The target was ribosomal protein S19E (S16A) from Rhodanobacteraceae, possibly a single domain of it, with this sequence: MSNLKQYLQYVRNTNGGATKDHFIDDYDPIGETLWKQLKYHLYVSEDTNGRIYLTDAGNSELDMEDV

The site centred on a helix bearing K36 to H41 and the adjoining loop residues L42 and Y43, flanked by K20 and a second helix bearing D56, A57 and S60. All structures and binding outcomes described here were computed, and none was measured in an assay.

The starting binder was an antibody Fv, numbered sequentially along each chain: VH: EVQLQQSGADLVKPGASVKLSCTASGFTFTSYIIHWVKQRPEQGLEWIGRIWTEDGDTKYDPKFQGKATITTDTSSNTAYLQLSSLTSEDTAVYYCASLVVSDNTLKDYWGQGTSVTVSS VL: DIQMTQSPASLSASVGETVTITCRASGNIDRHLAWYQQKQGKSPQLLVYSANFLADGVPSRFSGSGSGTQYSLKINSLQPEDFGSYYCQHYGIDGQTFGGGTKLEIK

A model of the two together, with the target as the first chain:
Amino acid sequence: MSNLKQYLQYVRNTNGGATKDHFIDDYDPIGETLWKQLKYHLYVSEDTNGRIYLTDAGNSELDMEDV
Amino acid sequence: EVQLQQSGADLVKPGASVKLSCTASGFTFTSYIIHWVKQRPEQGLEWIGRIWTEDGDTKYDPKFQGKATITTDTSSNTAYLQLSSLTSEDTAVYYCASLVVSDNTLKDYWGQGTSVTVSS
Amino acid sequence: DIQMTQSPASLSASVGETVTITCRASGNIDRHLAWYQQKQGKSPQLLVYSANFLADGVPSRFSGSGSGTQYSLKINSLQPEDFGSYYCQHYGIDGQTFGGGTKLEIK
Repeated sequence: MSNLKQYLQYVRNTNGGATKDHFIDDYDPIGETLWKQLKYHLYVSEDTNGRIYLTDAGNSELDMEDV
Repeated sequence: EVQLQQSGADLVKPGASVKLSCTASGFTFTSYIIHWVKQRPEQGLEWIGRIWTEDGDTKYDPKFQGKATITTDTSSNTAYLQLSSLTSEDTAVYYCASLVVSDNTLKDYWGQGTSVTVSS
Repeated sequence: DIQMTQSPASLSASVGETVTITCRASGNIDRHLAWYQQKQGKSPQLLVYSANFLADGVPSRFSGSGSGTQYSLKINSLQPEDFGSYYCQHYGIDGQTFGGGTKLEIK
């Protein structure tokens, strides 16, 4: 699993149970940079309570075979 | 309900500077990215740069390094584009834009554009 | 820096036809590619992101495809309101780059 896929898998596995801050803390000291990359590439979203989810693009990227 | 409202048109002299504004309203999240885009008459779109509103982090296209400065004032939800040492090449419409990802949907928001005319 | 080569620069088509616009990136952009529509006198609007996902409210007659360095926008059953300019755009943490644009004229 690529480094990108592991971060996407984290978001999918939490299934709305984690916030942005949980993600950032779990990947200290680079968590904020990782979050910005996922957000900027449109792979993640957050709801009004700060819970994080994959977008359709994020799910597609995670499910895509490495060829 | 989400809006980006830009400042009005400017007529400026060569060599001067101009500061354009882009005020955000209706956003329901704590941080967003504001992009600035240039469009010369009868030409395509050019990306100038962007700013993260939460921490002020900027990135510029190399062609605009030294020409453009992007800042934000979080108290007024306003981003600014300053253009220095104006020439006729800077005559263009300037847009601010933001892409919002919410509930697996993506929506873009654009300001109405600000026309800058550099007259000799 | 990634350069985007968009073609054709212009095209004319009749209502009901299908058209395809292409973009080639100077290097692999990993499907980080968007398509925008701009009608005369208006701000641009997002059509497609991540190569093939439609933005909110975009009609299903629009579709994007591609990977690596080669990408396409297809418009099926062209409608009068589709007249305007189209731009591809690479986006990423390093910045954004627009293609040169395609002017679509409806006969």

Each variant was compared with the working design, the best one up to that point.

Light-chain Y49L, in the framework, was predicted to diminish binding sharply. The tyrosine had rested against target L42 and A57, whereas the leucine variant could not be placed reliably on the target. A shorter, branched side chain may have failed to fill the ring's space.

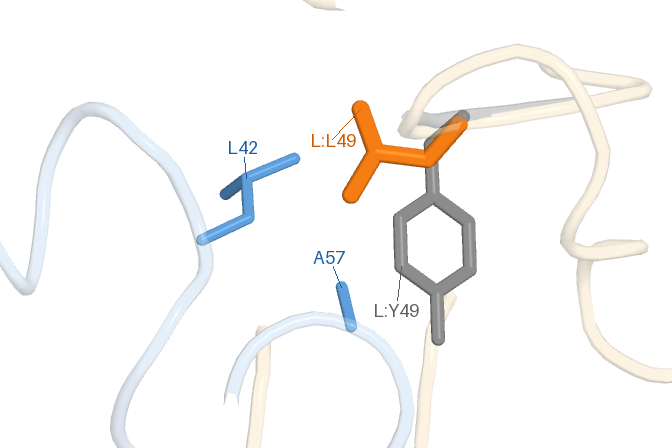
Light-chain Y49L, overlaid on the earlier design's pose near target L42 and A57, with the old side chain gray, the new one orange and target residues blue. Here and below, any dashes link polar atoms that lie close in one sampled model; the description keeps to bonds found in a majority of the models.

Light-chain Q96E, in CDR-L3, was predicted to boost binding and entered the working design. The glutamine had only grazed target Y40, and the glutamate made no lasting contact, although light-chain I93 now lay against target K36. Any benefit was probably indirect, perhaps from added negative charge near a lysine-bearing helix.

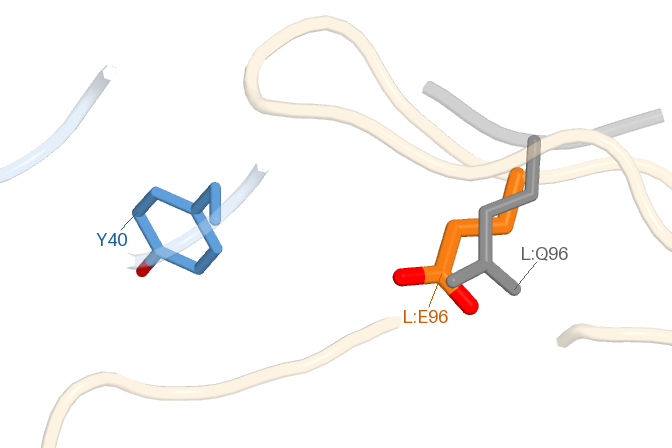
Light-chain Q96E with target Y40.

In CDR-H3, heavy-chain N104Y was predicted to diminish binding. The asparagine had brushed target D56, while the tyrosine leaned on target Y53. The new contact brought no net benefit, possibly because the loop accommodated a bulky ring poorly.

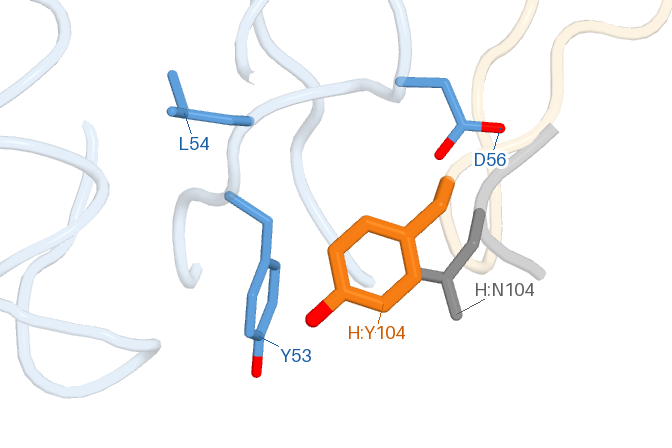
Heavy-chain N104Y with target Y53, L54 and D56.

Binding was predicted to diminish with light-chain F53Y, in CDR-L2. The tyrosine kept the phenylalanine's packing against target D56, A57 and S60 and added a hydrogen bond to S60, while heavy-chain V101 reached target T55. These contacts did not explain the decline.

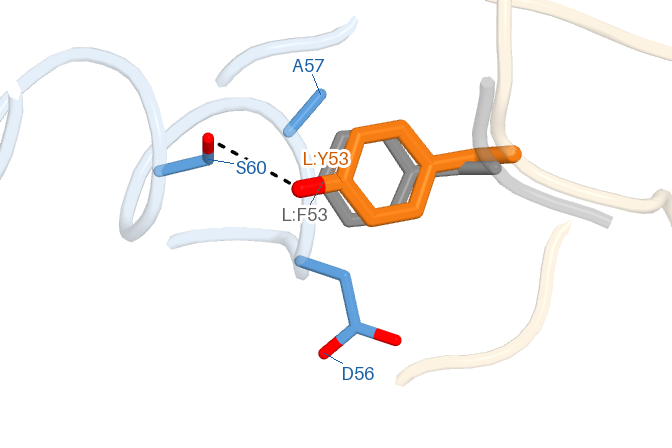
Light-chain F53Y with target D56, A57 and S60.

At the same position, light-chain F53H was predicted to boost binding and was carried forward. Histidine still lay against target D56 and A57 and hydrogen-bonded to S60. Heavy-chain V101 and N104 gained contact with target T55, and N104 formed a backbone-to-backbone hydrogen bond with target D56. Since tyrosine had also bonded to S60, the advantage more likely came from fitting a smaller polar ring against this largely polar patch.

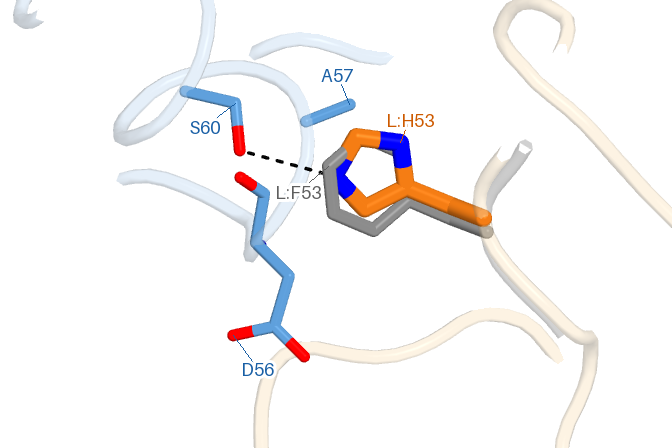
Light-chain F53H with target D56, A57 and S60.

Heavy-chain R50Y, in CDR-H2, left predicted binding essentially unchanged and was not kept. Tyrosine packed against target Y40 as arginine had. Heavy-chain H35 and light-chain E96 engaged Y40, and light-chain H32 bonded to target H41. These gains may have offset the separation of heavy-chain W52 from target W35 and of N104 from target T55 and D56.

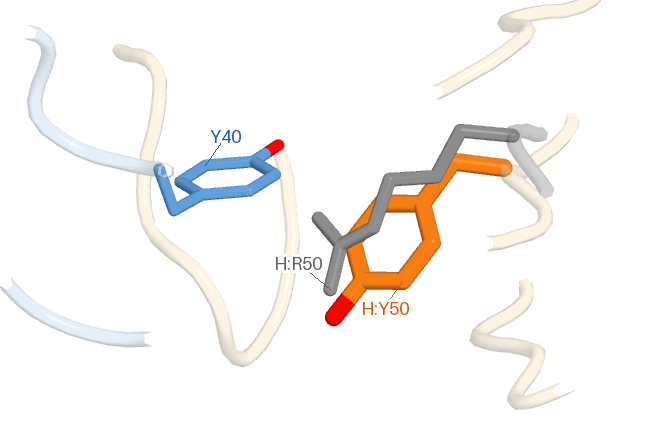
Heavy-chain R50Y with target Y40.

For heavy-chain T105K, in CDR-H3, predicted binding held steady, and the threonine stayed. A glancing contact with target D56 became a salt bridge. Such pairs often yield little when exposed to water, which may have applied here.

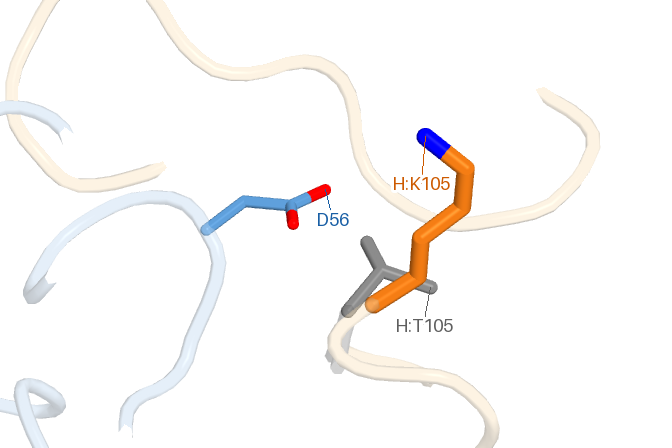
Heavy-chain T105K with target D56.

Heavy-chain R50K was predicted to diminish binding. Lysine retained the charge and the contact with target Y40, but heavy-chain N104 lost target T55 and D56, and light-chain I93 lost its backbone hydrogen bond to target H41. Given that tyrosine had been tolerated, a broad, flat side chain seemed to matter more than positive charge.

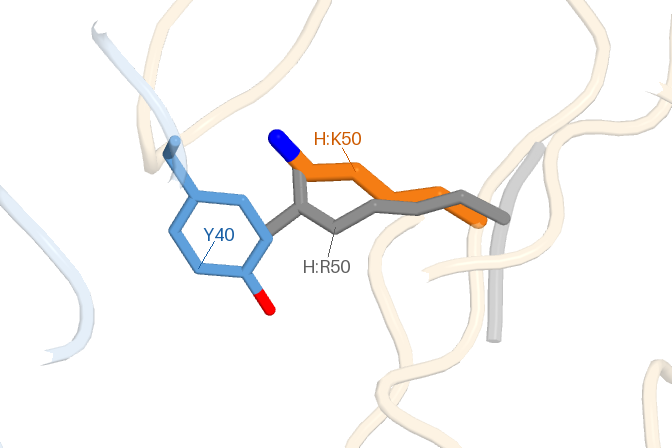
Heavy-chain R50K with target Y40.

Heavy-chain L106K, in CDR-H3, made no appreciable difference to predicted binding and was set aside. The leucine had covered target L42, whereas lysine turned to target D56 and formed a salt bridge. Heavy-chain V101 shifted from target S45 to L42, perhaps compensating, while W52 and N104 lost target W35 and T55, respectively.

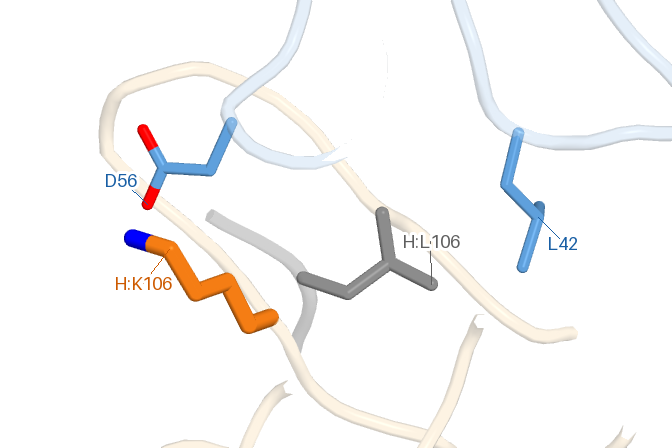
Heavy-chain L106K with target L42 and D56.

In CDR-H2, heavy-chain E54N was predicted to diminish binding. The glutamate's salt bridge with target K20 gave way to a faint contact, consistent with a shorter, neutral side chain. Light-chain I93 also lost its bond to target H41, and the heavy-chain contacts with target W35 and T55 from W52 and N104 disappeared.

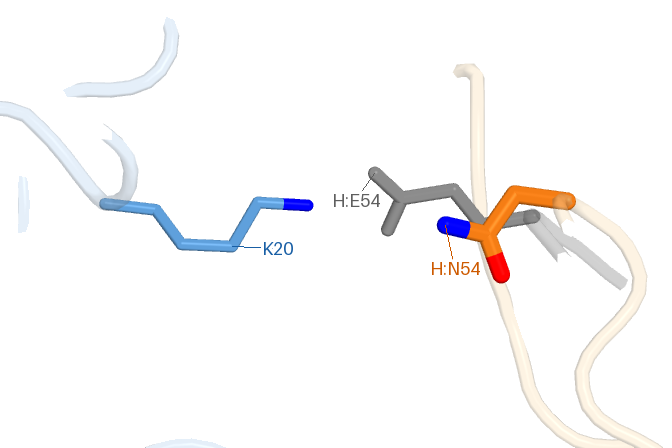
Heavy-chain E54N with target K20.

Predicted binding also diminished with heavy-chain I33R, in CDR-H1. Arginine kept the isoleucine's packing against target Y40 and hydrogen-bonded to its backbone, but heavy-chain W52 lost target W35 and light-chain I93 lost its bond to target H41. A long, charged side chain may have disturbed the close fit around Y40.

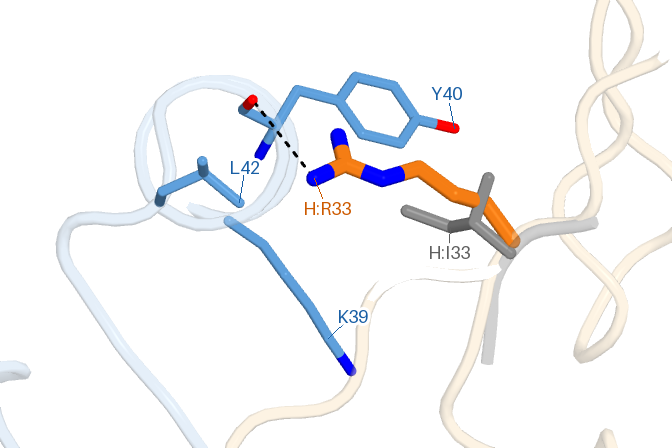
Heavy-chain I33R with target K39, Y40 and L42.

Heavy-chain T105G was predicted to diminish binding greatly. The threonine had scarcely touched target D56, and glycine made no stable contact. However, heavy-chain V101 and N104 both lost target T55, and the backbone bond from N104 to target D56 broke. Because lysine had been tolerated here, glycine's flexibility may have unsettled CDR-H3.

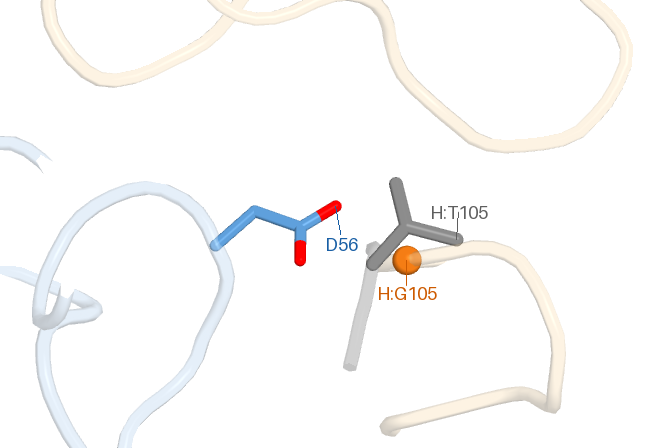
Heavy-chain T105G with target D56.

With light-chain Y91K, in CDR-L3, binding was predicted to diminish. The ring had packed against target H41 and L42, whereas lysine merely skimmed Y40 and H41. New hydrogen bonds from light-chain H32, G92 and E96 apparently could not make up for the missing ring. Heavy-chain W52 also lost target W35, and N104 lost target T55 and D56.

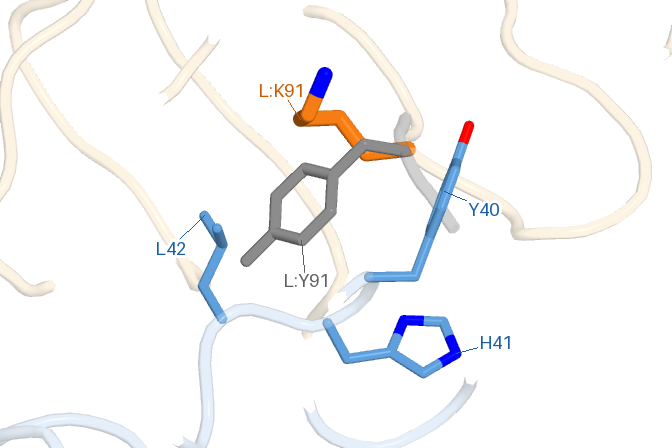
Light-chain Y91K with target Y40, H41 and L42.

Heavy-chain E54W was predicted to diminish binding severely. It removed the charge that had paired with target K20, and no dependable model of the complex emerged. As asparagine had also fared poorly, the lost charge probably contributed, with tryptophan's bulk perhaps adding to the penalty.

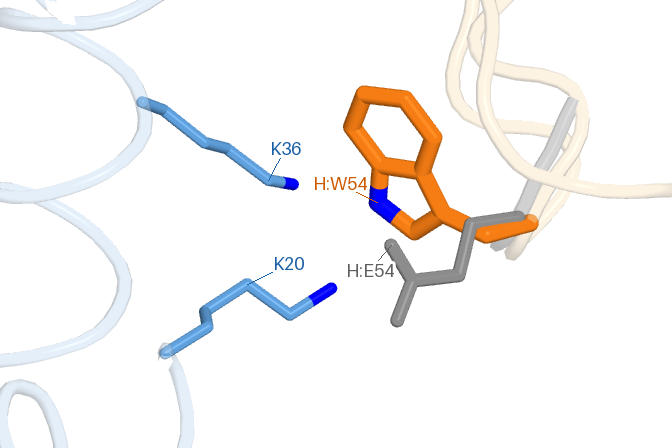
Heavy-chain E54W, overlaid on the earlier design's pose near target K20 and K36.

Light-chain H32I, in CDR-L1, was predicted to boost binding and joined the working design. Isoleucine kept the packing against target H41 but gave up the hydrogen bond to target Y43. Heavy-chain H35 and light-chain E96 closed on target Y40, with E96 hydrogen-bonding to it, while heavy-chain W52 lost target W35 and N104 lost target T55 and D56. Similar shifts had accompanied R50Y without benefit, so the nonpolar fit against H41 may have been the difference.

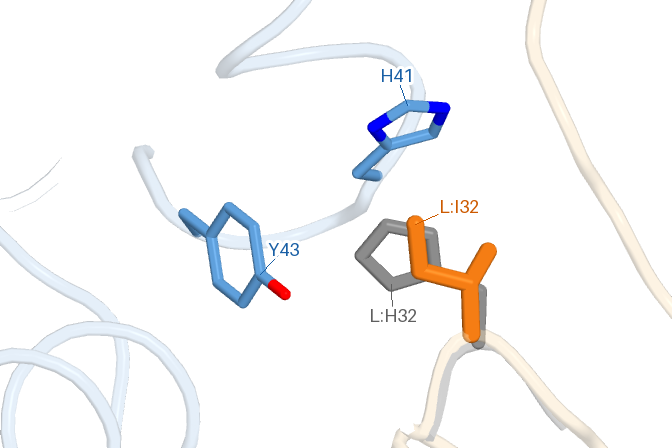
Light-chain H32I with target H41 and Y43.

Heavy-chain S102I, in CDR-H3, had no clear effect on predicted binding and was not adopted. Neither side chain made persistent contact with the target, so the added hydrophobic surface presumably had nothing to bury against.

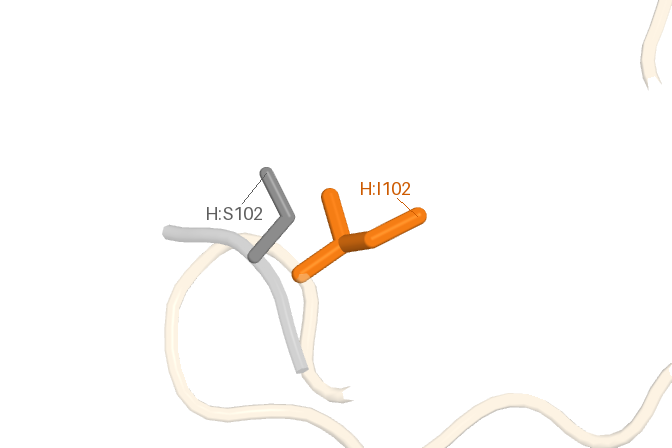
Heavy-chain S102I, with no target residue close enough to be drawn.

The best design overall carried light-chain H32I+F53H+Q96E. It was predicted to bind far better than the starting design, with a confidently modelled interface, and had this sequence: VH: EVQLQQSGADLVKPGASVKLSCTASGFTFTSYIIHWVKQRPEQGLEWIGRIWTEDGDTKYDPKFQGKATITTDTSSNTAYLQLSSLTSEDTAVYYCASLVVSDNTLKDYWGQGTSVTVSS VL: DIQMTQSPASLSASVGETVTITCRASGNIDRILAWYQQKQGKSPQLLVYSANHLADGVPSRFSGSGSGTQYSLKINSLQPEDFGSYYCQHYGIDGETFGGGTKLEIK

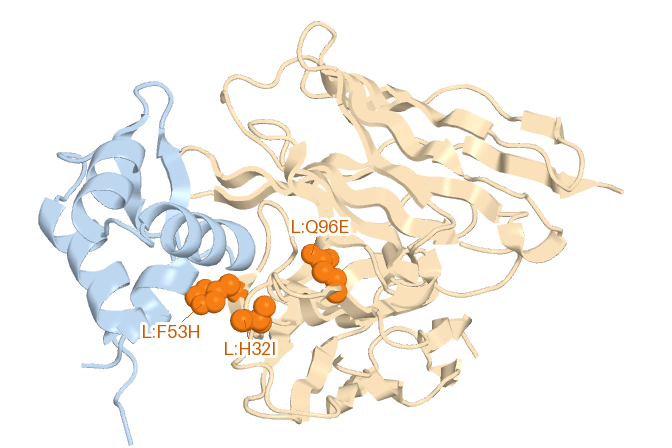
The final complex, with the target pale blue, the binder pale orange and side chains that differ from the start as orange spheres.

The predictions favored close packing around target Y40, H41 and L42. Y40 was enclosed by heavy-chain I33, H35, R50 and W52 and light-chain I93 and E96, with compact, nonpolar isoleucine preferred to arginine at heavy-chain 33 and a broad, flat side chain suiting heavy-chain 50. Target H41 and L42 were best served by aromatic rings at light-chain 49 and 91 and isoleucine at light-chain 32. The backbone bond from light-chain I93 to H41 appeared worth preserving, since it vanished only in poorer variants.

Around this core, the predictions favored an acidic residue at heavy-chain 54 facing target K20, glutamate at light-chain 96, and a small polar ring at light-chain 53 against target D56, A57 and S60. Heavy-chain D55 and D57 paired with target K36, though neither was varied. Lysines placed near target D56 and a hydrophobe at heavy-chain 102 offered no predicted gain. The changes to avoid were removing the rings beside target L42, neutralising the partner of K20, and introducing tyrosine at light-chain 53 or heavy-chain 104, lysine at heavy-chain 50, or glycine at heavy-chain 105.